# Design review: a nanobody against a Haladaptatus haem-NO-binding protein

The target is a haem-NO-binding protein from Haladaptatus, or possibly one domain of it. Its site centres on a helical face where acidic residues lie beside nonpolar ones, flanked by a proline-rich loop and a strand carrying glutamates.

Target sequence: MAQMATAGAEVKGDSLSSLVEGVSRLSDAYRKRVIDVLDSHGIPEPQPGEWYSLEGAINALDELVDVIGPRTVKTIGKEIPETVEWPPAIDNVEAALTALDDVYQMHHRGDVGYYEFEKTGETSGRMVCETPYPASMDQGIVEGIVKKFNNSGAFVQVEEDEAAAERTFEVSW

Starting nanobody sequence: QLQLVESGGGLVQAGGSMRLSCAASRNIPSDSMGWHRQAPGKQRELVAKIREDKTMYADSVKGRFTISRDNTKNTVYLQMNSLKVEDTAVYYCAAFDFDEFEYYWGQGTQVTVSS

Computed backbone of the complex, before any changes:
């Protein structure tokens, strides 16, 4: 799979801070690892309101996948929806999945890709993730959204459609 | 604060066409704008979204509806062709304002498709 070119693109430090805060909910050791990897790629403690190289952030996250594995990176991604700020009106799974691209675009600039959610049933849908981020992180983020906003406490089911031409997750809640 | 005003709704027979307009109170070329609809007894759902040149559509309207934007008039349009009774709903214009970190909604316009 070819990585999206990210030259000149930027990510807002708020998004990177939410990642660091998210991982700290799991482990001080993983928090330190994430901070160290970001630092080694030119991001030495992301600050809200600041803009950072997206290429640098992506290279750091790709290294993180190599070091701690995609399963752990998915678990980290699952915490991000708990630490990111959501517009106040977002209060259910479908609304949050639909809003993900808008929140993503607010925190990125340049040629940065997108998320595209399509409802397929009353409590099911597809998320296309055309982003430069690791697939395991995108999957974690989608799982974390369902976990955060699912008022019924039903089991979260998020499965990658490996036959799809683009990175796609089938979601039910 | 960003204000959105919809127009163009009304009654149309199945198979017909209708164009909705949404005028914005300021120029928002980089913000995400779109149309949502809410049928009786259903949750509000995304119909179409436009950001810069990228468009997205719900499967149920692909090939029948077209979203477009005229930045010189701060207006977003929804051209609806081959209308079905199932398209009957209140249609809301929406925009996500990056600076305010908030969604803005119009008051909605009723579209009724009769058989």
């Amino acid at each position: 799979m070819a990585q999206m070119a990210t030259a000149g693109a930027e990510v807002k430090g708020d998004s990177l801070s939410s990642l660091v805060e998210g991982v700290s909910r799991l482990s001080d050791a993983y928090r330190k690892r994430v901070i160290d990897v970001l630092d080694s790629h030119g991001i030495p403690e992301p600050q809200p309101g600041e803009w950072y190289s997206l290429e640098g952030a992506i290279n750091a996250l790709d290294e993180l996948v190599d070091v701690i594995g995609p399963r752990t990176v998915k678990t980290i991604g699952k915490e991000i929806p708990e630490t990111v700020e959501w517009p106040p009106a977002i209060d259910n799974v479908e609304a949050a999945l639909t809003a993900l691209d808008d929140v993503y675009q607010m925190h990125h600039r340049g040629d940065v890709g997108y998320y595209e959610f399509e409802k397929t049933g009353e409590t099911s849908g597809r998320m296309v993730c055309e982003t430069p981020y690791p697939a395991s992180m995108d999957q974690g983020i989608v799982e974390g959204i369902v976990k955060k906003f699912n008022n019924s406490g039903a089991f979260v089911q998020v499965e990658e459609d490996e036959a799809a031409a683009e990175r796609t997750f089938e979601v039910s809640w | 604060q960003l204000q959105l005003v919809e127009s163009g709704g009304g009654l149309v027979q199945a198979g017909g066409s209708m164009r909705l307009s949404c005028a914005a109170s300021r120029n928002i070329p980089s913000d995400s704008m779109g149309w949502h609809r809410q049928a009786p007894g259903k949750q509000r759902e995304l119909v179409a979204k436009i950001r810069e040149d990228k468009t997205m559509y719900a499967d149920s309207v692909k090939g029948r509806f077209t979203i477009s934007r005229d930045n010189t008039k701060n207006t977003v349009y929804l051209q609806m062709n081959s209308l079905k009774v199932e398209d009957t709903a209140v249609y809301y214009c929406a925009a996500f304002d990056f600076d305010e970190f908030e969604y803005y909604w119009g008051q909605g316009t009723q579209v009724t498709v009769s058989s």

Residues are numbered sequentially along each chain, not by an antibody scheme. All structures, and all gains, losses and ties in affinity, are computed rather than measured.

In the starting design, CDR3 lays aromatic side chains across the target's Pro87 loop and the helix bearing Asp102 and Met106. CDR2 meets the target's Asp101, Asp102 and Gln105 and extends to its Tyr114 strand. Each variant is made from the running best and compared with it.

## Alanine in place of Pro29, phenylalanine in place of Arg51

With alanine in place of Pro29 in CDR1 and phenylalanine in place of Arg51 in CDR2, predicted affinity decreases sharply. Pro29 has no stable target contact, whereas Arg51 packs against and hydrogen-bonds to the target's Gln105. The variant cannot be placed reliably, and neither mutation can be blamed alone.

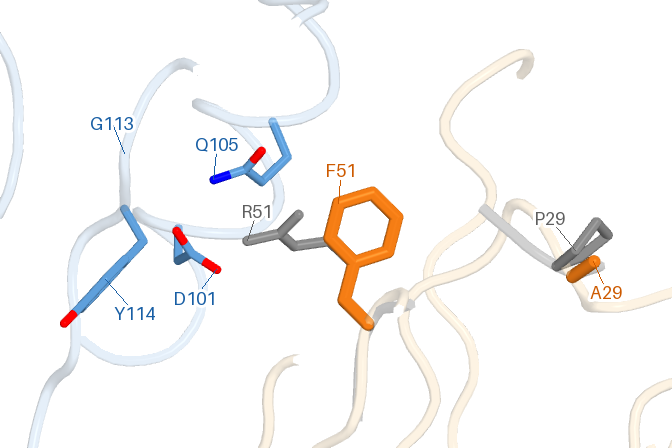
Phenylalanine in place of Arg51 and alanine in place of Pro29, overlaid on the earlier pose, with old side chains gray, new ones orange and target residues, including Asp101 and Gln105, blue. These views use one predicted model apiece and draw its polar contacts as dashes; some don't hold up in repeat predictions, and the text doesn't count them.

## Isoleucine in place of Phe96, glutamate in place of Tyr103

This CDR3 variant, with isoleucine in place of Phe96 and glutamate in place of Tyr103, is far inferior by the score. Both original rings rest on the target's Pro87 and Asp102, and Tyr103 hydrogen-bonds to that aspartate. No dependable pose emerges, plausibly because two rings are lost and an acid arrives beside another acid.

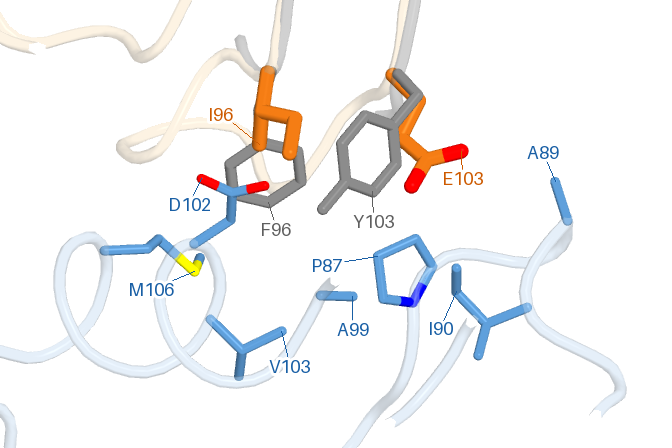
Isoleucine in place of Phe96 and glutamate in place of Tyr103, overlaid on the earlier pose near target Pro87, Asp102 and Met106.

## Methionine in place of Phe101

Methionine in place of Phe101 in CDR3 increases predicted affinity greatly, giving a new running best. Both side chains touch the target's Glu85, Trp86, Pro87 and Met106, so the contacts alone do not explain the gain. Flexible methionine may fit between loop and helix more comfortably than a rigid ring.

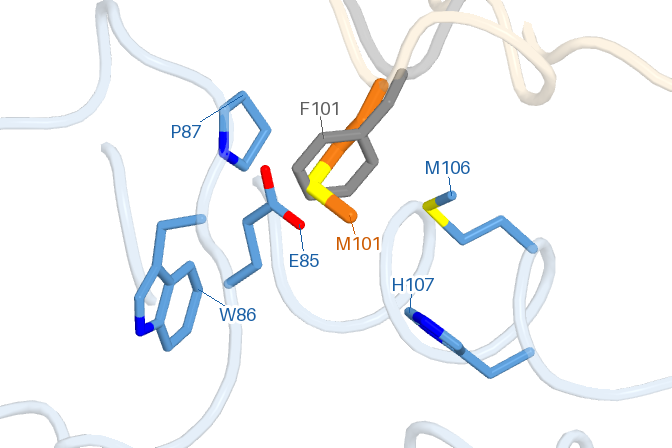
Methionine in place of Phe101, beside target Glu85, Trp86, Pro87 and Met106.

## Tyrosine in place of Arg51

Predicted affinity decreases steeply with tyrosine in place of Arg51. In the running best, this arginine forms a salt bridge with the target's Asp101 and a hydrogen bond with its Gln105; tyrosine keeps only the packing against Gln105. Elsewhere, binder Leu46 leaves target Thr98, and binder Gln43 gains a hydrogen bond to target Lys119. The bulky ring may be shifting how the nanobody sits.

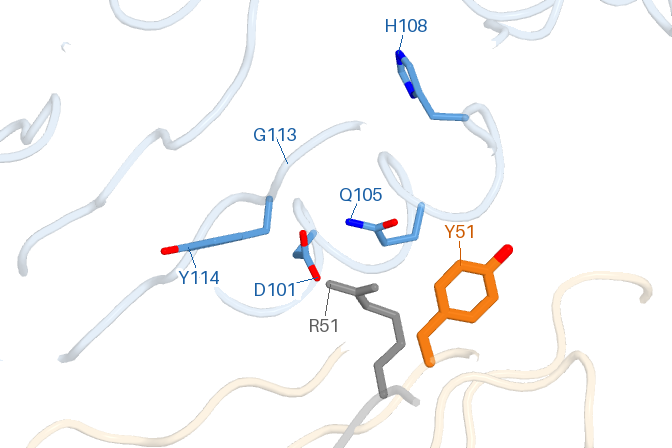
Tyrosine in place of Arg51, near target Asp101, Gln105 and Tyr114.

## Arginine in place of Met56

Arginine in place of Met56 in CDR2 is inferior by the score. Methionine lies against the target's Glu116, while arginine forms a salt bridge with it and touches target Tyr114. Binder Arg51 gains a hydrogen bond to the target's His108 backbone, and a like-charge pairing between binder Asp59 and target Glu118 disappears. However, binder Ser32 loses its hydrogen bond to target Asp102, and binder Leu46 its contact with target Thr98. These losses may outweigh the more favorable charges.

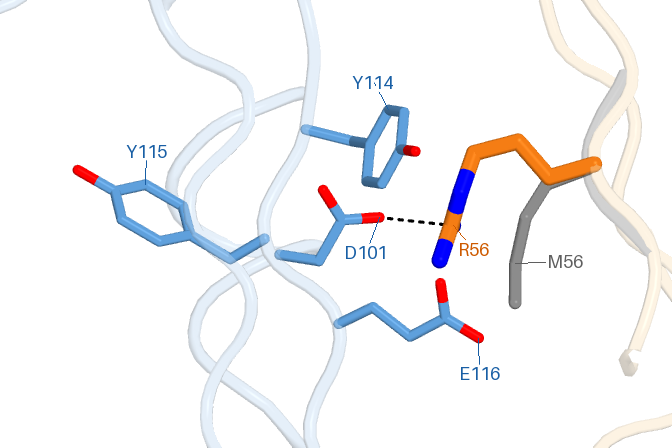
Arginine in place of Met56 near target Tyr114 and Glu116, with the old binder overlaid on the new pose.

## Threonine in place of Phe96

Threonine in place of Phe96 causes a large decrease in predicted affinity. The phenyl ring spans the target's Pro87, Asp102 and Met106, and without it the binding position is uncertain. A short, polar side chain probably cannot fill that space.

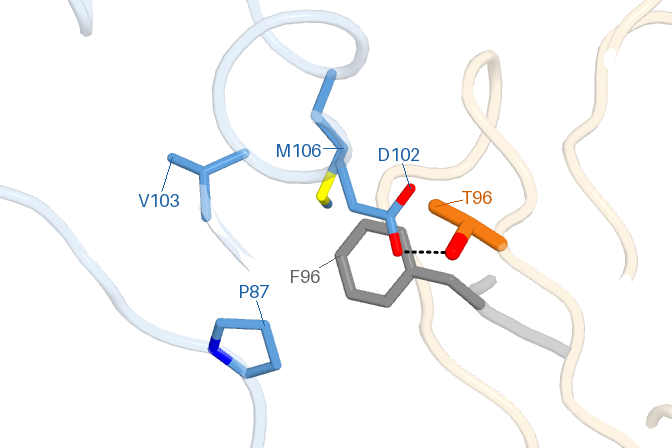
Threonine in place of Phe96, with target Pro87, Asp102 and Met106.

## Glycine in place of Lys54, arginine in place of Tyr103

Combining glycine in place of Lys54 with arginine in place of Tyr103 gives a far inferior variant by the score. Lys54, in CDR2, has no lasting contact in the running best, while Tyr103 covers the target's Pro87, Ile90, Ala99 and Asp102. The variant has no reliable pose. Losing the tyrosine seems the likelier cause, though glycine could also loosen CDR2.

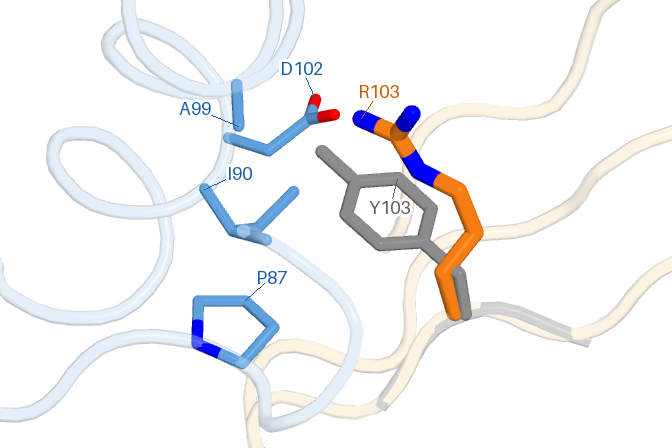
Arginine in place of Tyr103, overlaid on the earlier pose beside target Pro87, Ile90, Ala99 and Asp102.

## Isoleucine in place of Tyr103

With isoleucine in place of Tyr103 as the only mutation, predicted affinity decreases greatly. No convincing complex is modelled. Isoleucine offers neither tyrosine's flat face for the target's Pro87 nor its hydroxyl for target Asp102, which suggests that hydrophobicity alone is insufficient here.

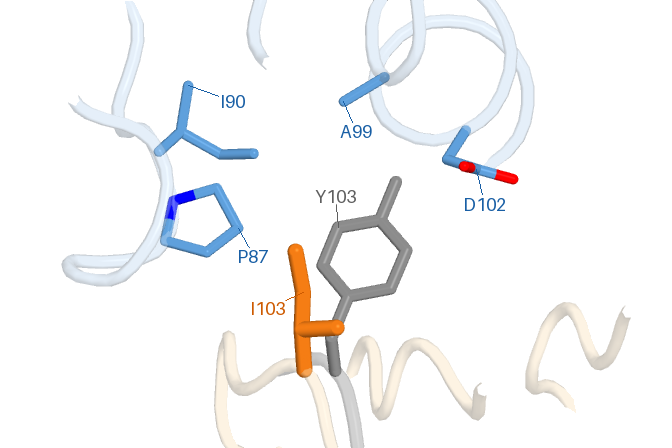
Isoleucine in place of Tyr103, with target Pro87, Ile90, Ala99 and Asp102.

## Valine in place of Phe96

By the score, valine in place of Phe96 is far inferior. Valine still touches the target's Asp102 but no longer reaches its Pro87 or Met106. The binder also loses the hydrogen bonds from Ser32 to target Asp102 and from Arg51 to target Gln105, along with the contact between Met101 and target Glu85. The ring thus appears to help seat the surrounding interface.

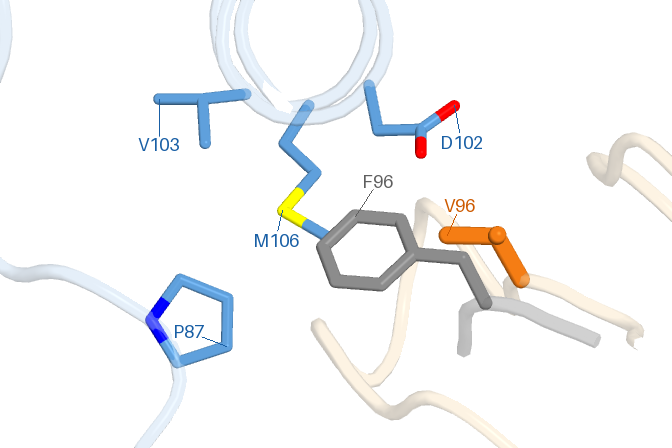
Valine in place of Phe96, with target Pro87, Asp102 and Met106.

## Arginine in place of Glu102

Predicted affinity increases with arginine in place of Glu102 in CDR3, and the mutation joins Met101 in the running best. Neither side chain holds a target contact, so no direct interaction explains the gain. Exchanging a negative charge for a positive one may suit this acidic site at longer range.

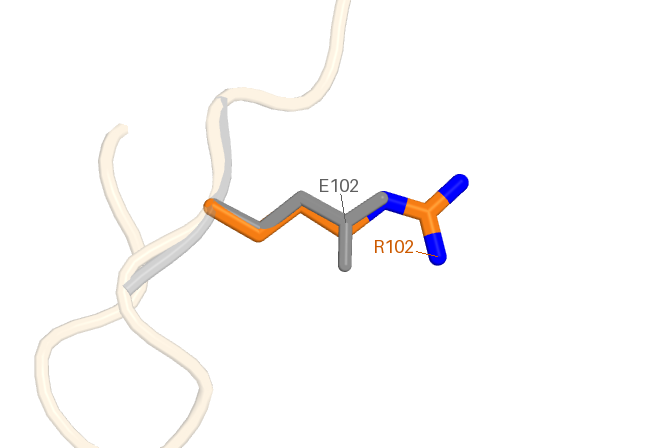
Arginine in place of Glu102, with no target residue close enough to be drawn.

## Aspartate in place of Met101

Aspartate in place of the binder's Met101 decreases predicted affinity severely. Methionine nestles against the target's Glu85, Trp86, Pro87 and Met106, whereas the variant finds no trustworthy pose. A carboxylate would probably be costly to bury among these mostly nonpolar groups, and Glu85 could repel it.

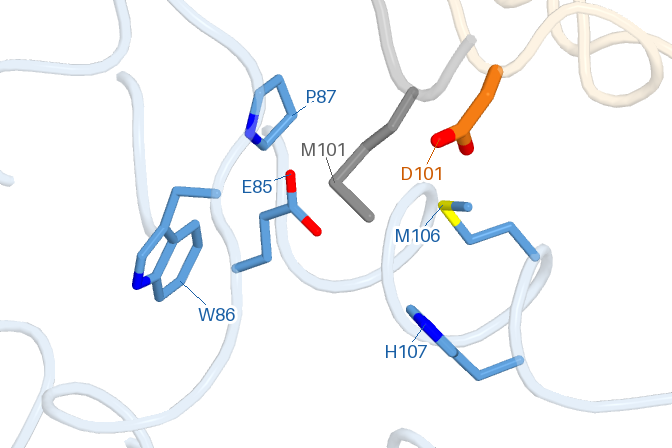
Aspartate in place of Met101, overlaid on the earlier pose near target Glu85, Trp86, Pro87 and Met106.

## Valine in place of Met33

Valine in place of Met33 in CDR1 leaves predicted affinity essentially unchanged. Neither residue engages the target consistently, which fits a neutral result. The running best keeps methionine.

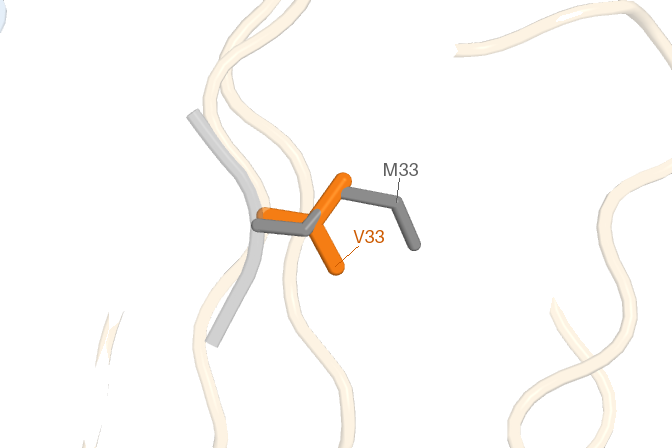
Valine in place of Met33, with no target residue near enough to show.

## Glycine in place of Pro29, histidine in place of Arg51

The variant with glycine in place of Pro29 and histidine in place of Arg51 is superior by the score, and both mutations enter the running best. Binder position 29 has no persistent contact before or after. Histidine still packs against the target's Gln105 but gives up arginine's hydrogen bond to it and the salt bridge to target Asp101. In the framework, Asp59 gains a backbone hydrogen bond with target Glu118. A compact ring may fit better, or glycine may relax CDR1; the two contributions cannot be separated.

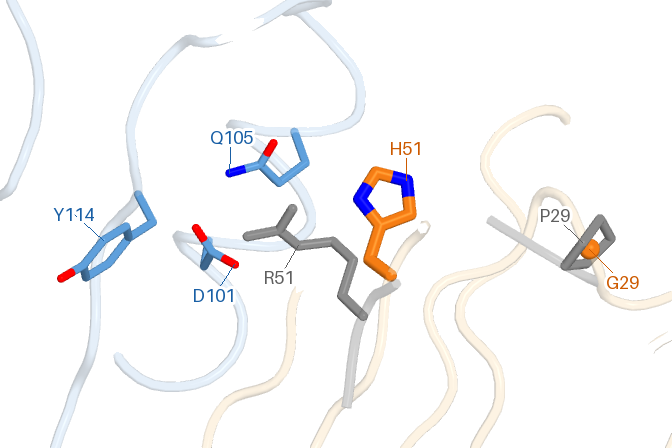
Histidine in place of Arg51 and glycine in place of Pro29, with target Asp101, Gln105 and Tyr114.

## Leucine in place of Lys49

A large decrease in predicted affinity follows from leucine in place of Lys49 in CDR2. Lysine forms salt bridges with both Asp101 and Asp102 of the target, and the variant has no well-defined pose. Leucine would presumably leave these acids covered without a compensating charge.

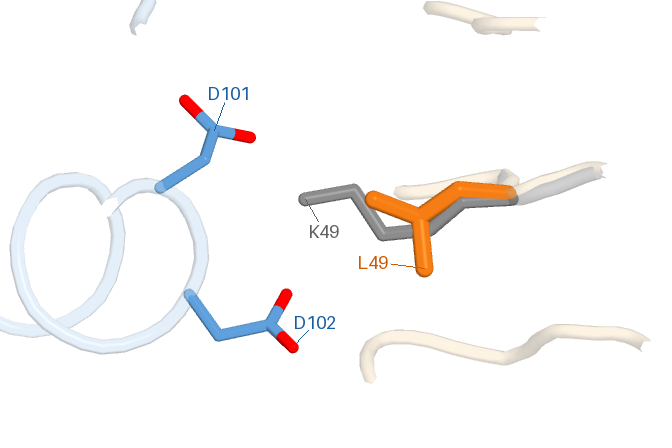
Leucine in place of Lys49, overlaid on the earlier pose beside target Asp101 and Asp102.

## Glutamine in place of His51 and of Lys54

Glutamine in place of both His51 and Lys54 is far inferior by the score. Histidine's packing against the target's Gln105 dwindles to a glancing contact. Binder residue 54 only grazes the target, at Gly110 and Val112 before and at Gly113 and Tyr114 after. Weaker packing, the loss of a positive charge, or both may be responsible.

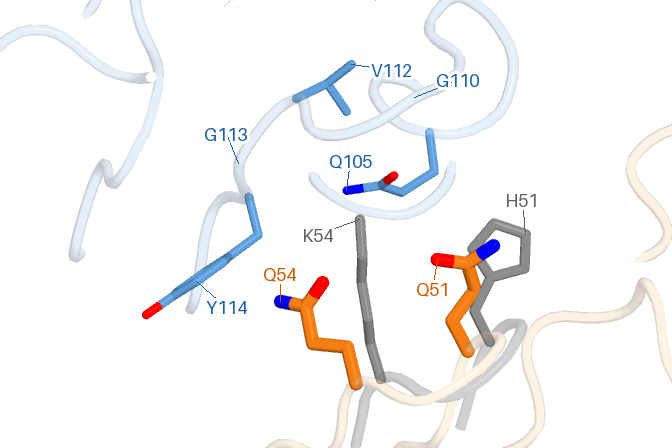
Glutamine in place of His51 and Lys54, near target Gln105, Gly110, Val112 and Tyr114.

## Histidine in place of Phe98

Predicted affinity holds about level with histidine in place of Phe98 in CDR3. Either ring lies against the target's Gln105 and Met106, suggesting that this spot tolerates some polarity, although binder Ser32 loses its hydrogen bond to target Asp102. The running best retains phenylalanine.

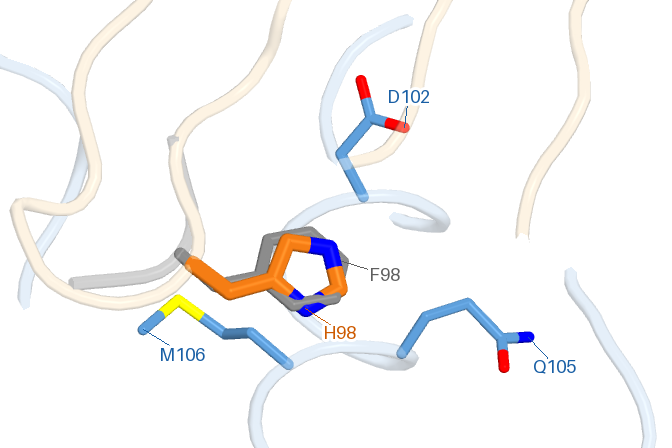
Histidine in place of Phe98, with target Asp102, Gln105 and Met106.

## Asparagine in place of Ala58, aspartate in place of Phe96

Together, asparagine in place of Ala58 and aspartate in place of Phe96 decrease predicted affinity sharply. Ala58, in CDR2, merely brushes the target's Glu118, while the Phe96 mutation removes a central ring and would set an acid beside target Asp102. The variant cannot be positioned with confidence. Given the single mutations of Phe96, that change is the likelier cause.

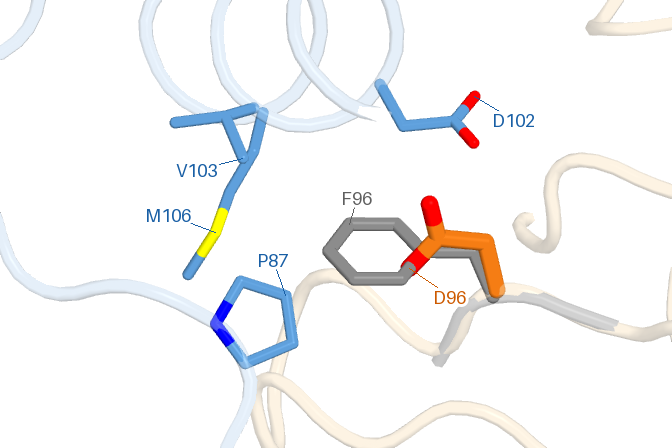
Aspartate in place of Phe96, overlaid on the earlier pose near target Pro87, Asp102 and Met106.

## Tyrosine in place of Phe96, arginine in place of Phe98

With tyrosine in place of Phe96 and arginine in place of Phe98, the variant is far inferior by the score. Both phenylalanines contact the target's Met106, and no credible pose remains after their replacement. The added hydroxyl may crowd a snug space, or arginine may suit Met106 poorly, but neither mutation is tested alone.

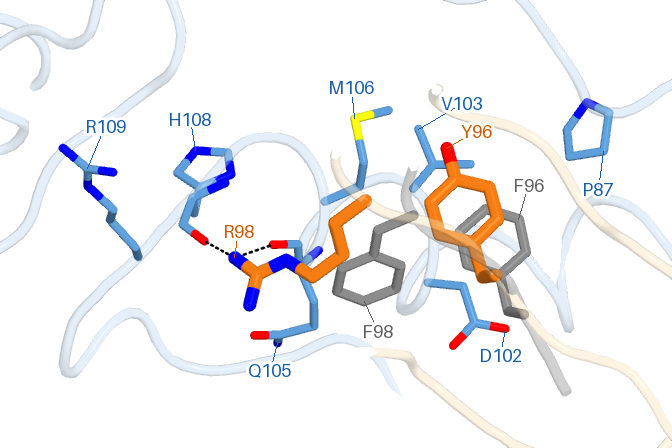
Tyrosine in place of Phe96 and arginine in place of Phe98, overlaid on the earlier pose near target Pro87, Asp102, Gln105 and Met106.

## The best design and what the predictions favor

The best design carries glycine in place of Pro29, histidine in place of Arg51, methionine in place of Phe101 and arginine in place of Glu102. Its predicted affinity is far above that of the start, and its interface is modelled with confidence.

Final nanobody sequence: QLQLVESGGGLVQAGGSMRLSCAASRNIGSDSMGWHRQAPGKQRELVAKIHEDKTMYADSVKGRFTISRDNTKNTVYLQMNSLKVEDTAVYYCAAFDFDEMRYYWGQGTQVTVSS

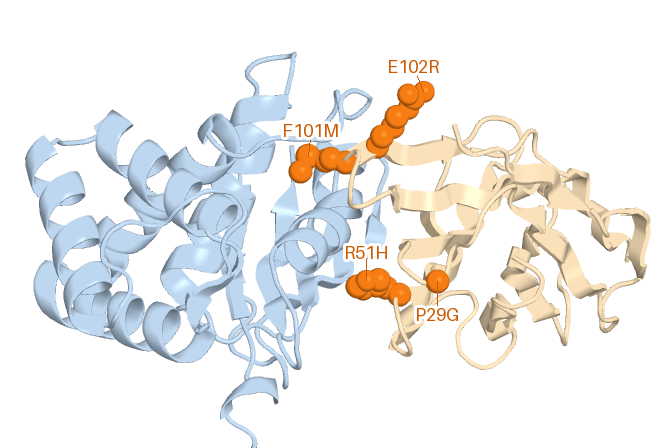
The whole final complex, with the target pale blue, the binder pale orange and side chains that differ from the start as orange spheres.

The predictions favor a CDR3 that covers the target's Pro87 and Met106 with large, well-fitted side chains. That means phenylalanine at binder position 96, tyrosine at 103 with its hydrogen bond to target Asp102, and flexible, nonpolar methionine at 101. Binder position 98 accepts either phenylalanine or histidine.

They also favor positive charge in particular places on the binder: Lys49 against the target's two helix aspartates, and arginine over glutamate at 102, even without direct contact. Histidine at 51, tested together with Gly29, suits the target's Gln105. Along the target's strands, binder Met56 packs against Tyr114 and Glu116, while framework residues Asp59 and Lys62 form salt bridges with target Arg126 and Glu116, respectively; the value of those bridges is untested.

The predictions disfavor shrinking the binder's Phe96, removing the ring of Tyr103, making Lys49 nonpolar, placing a large aromatic at 51, or putting acids at the CDR3 packing positions. As arginine at 56 suggests, they do not reward an extra salt bridge that comes at the expense of contacts elsewhere.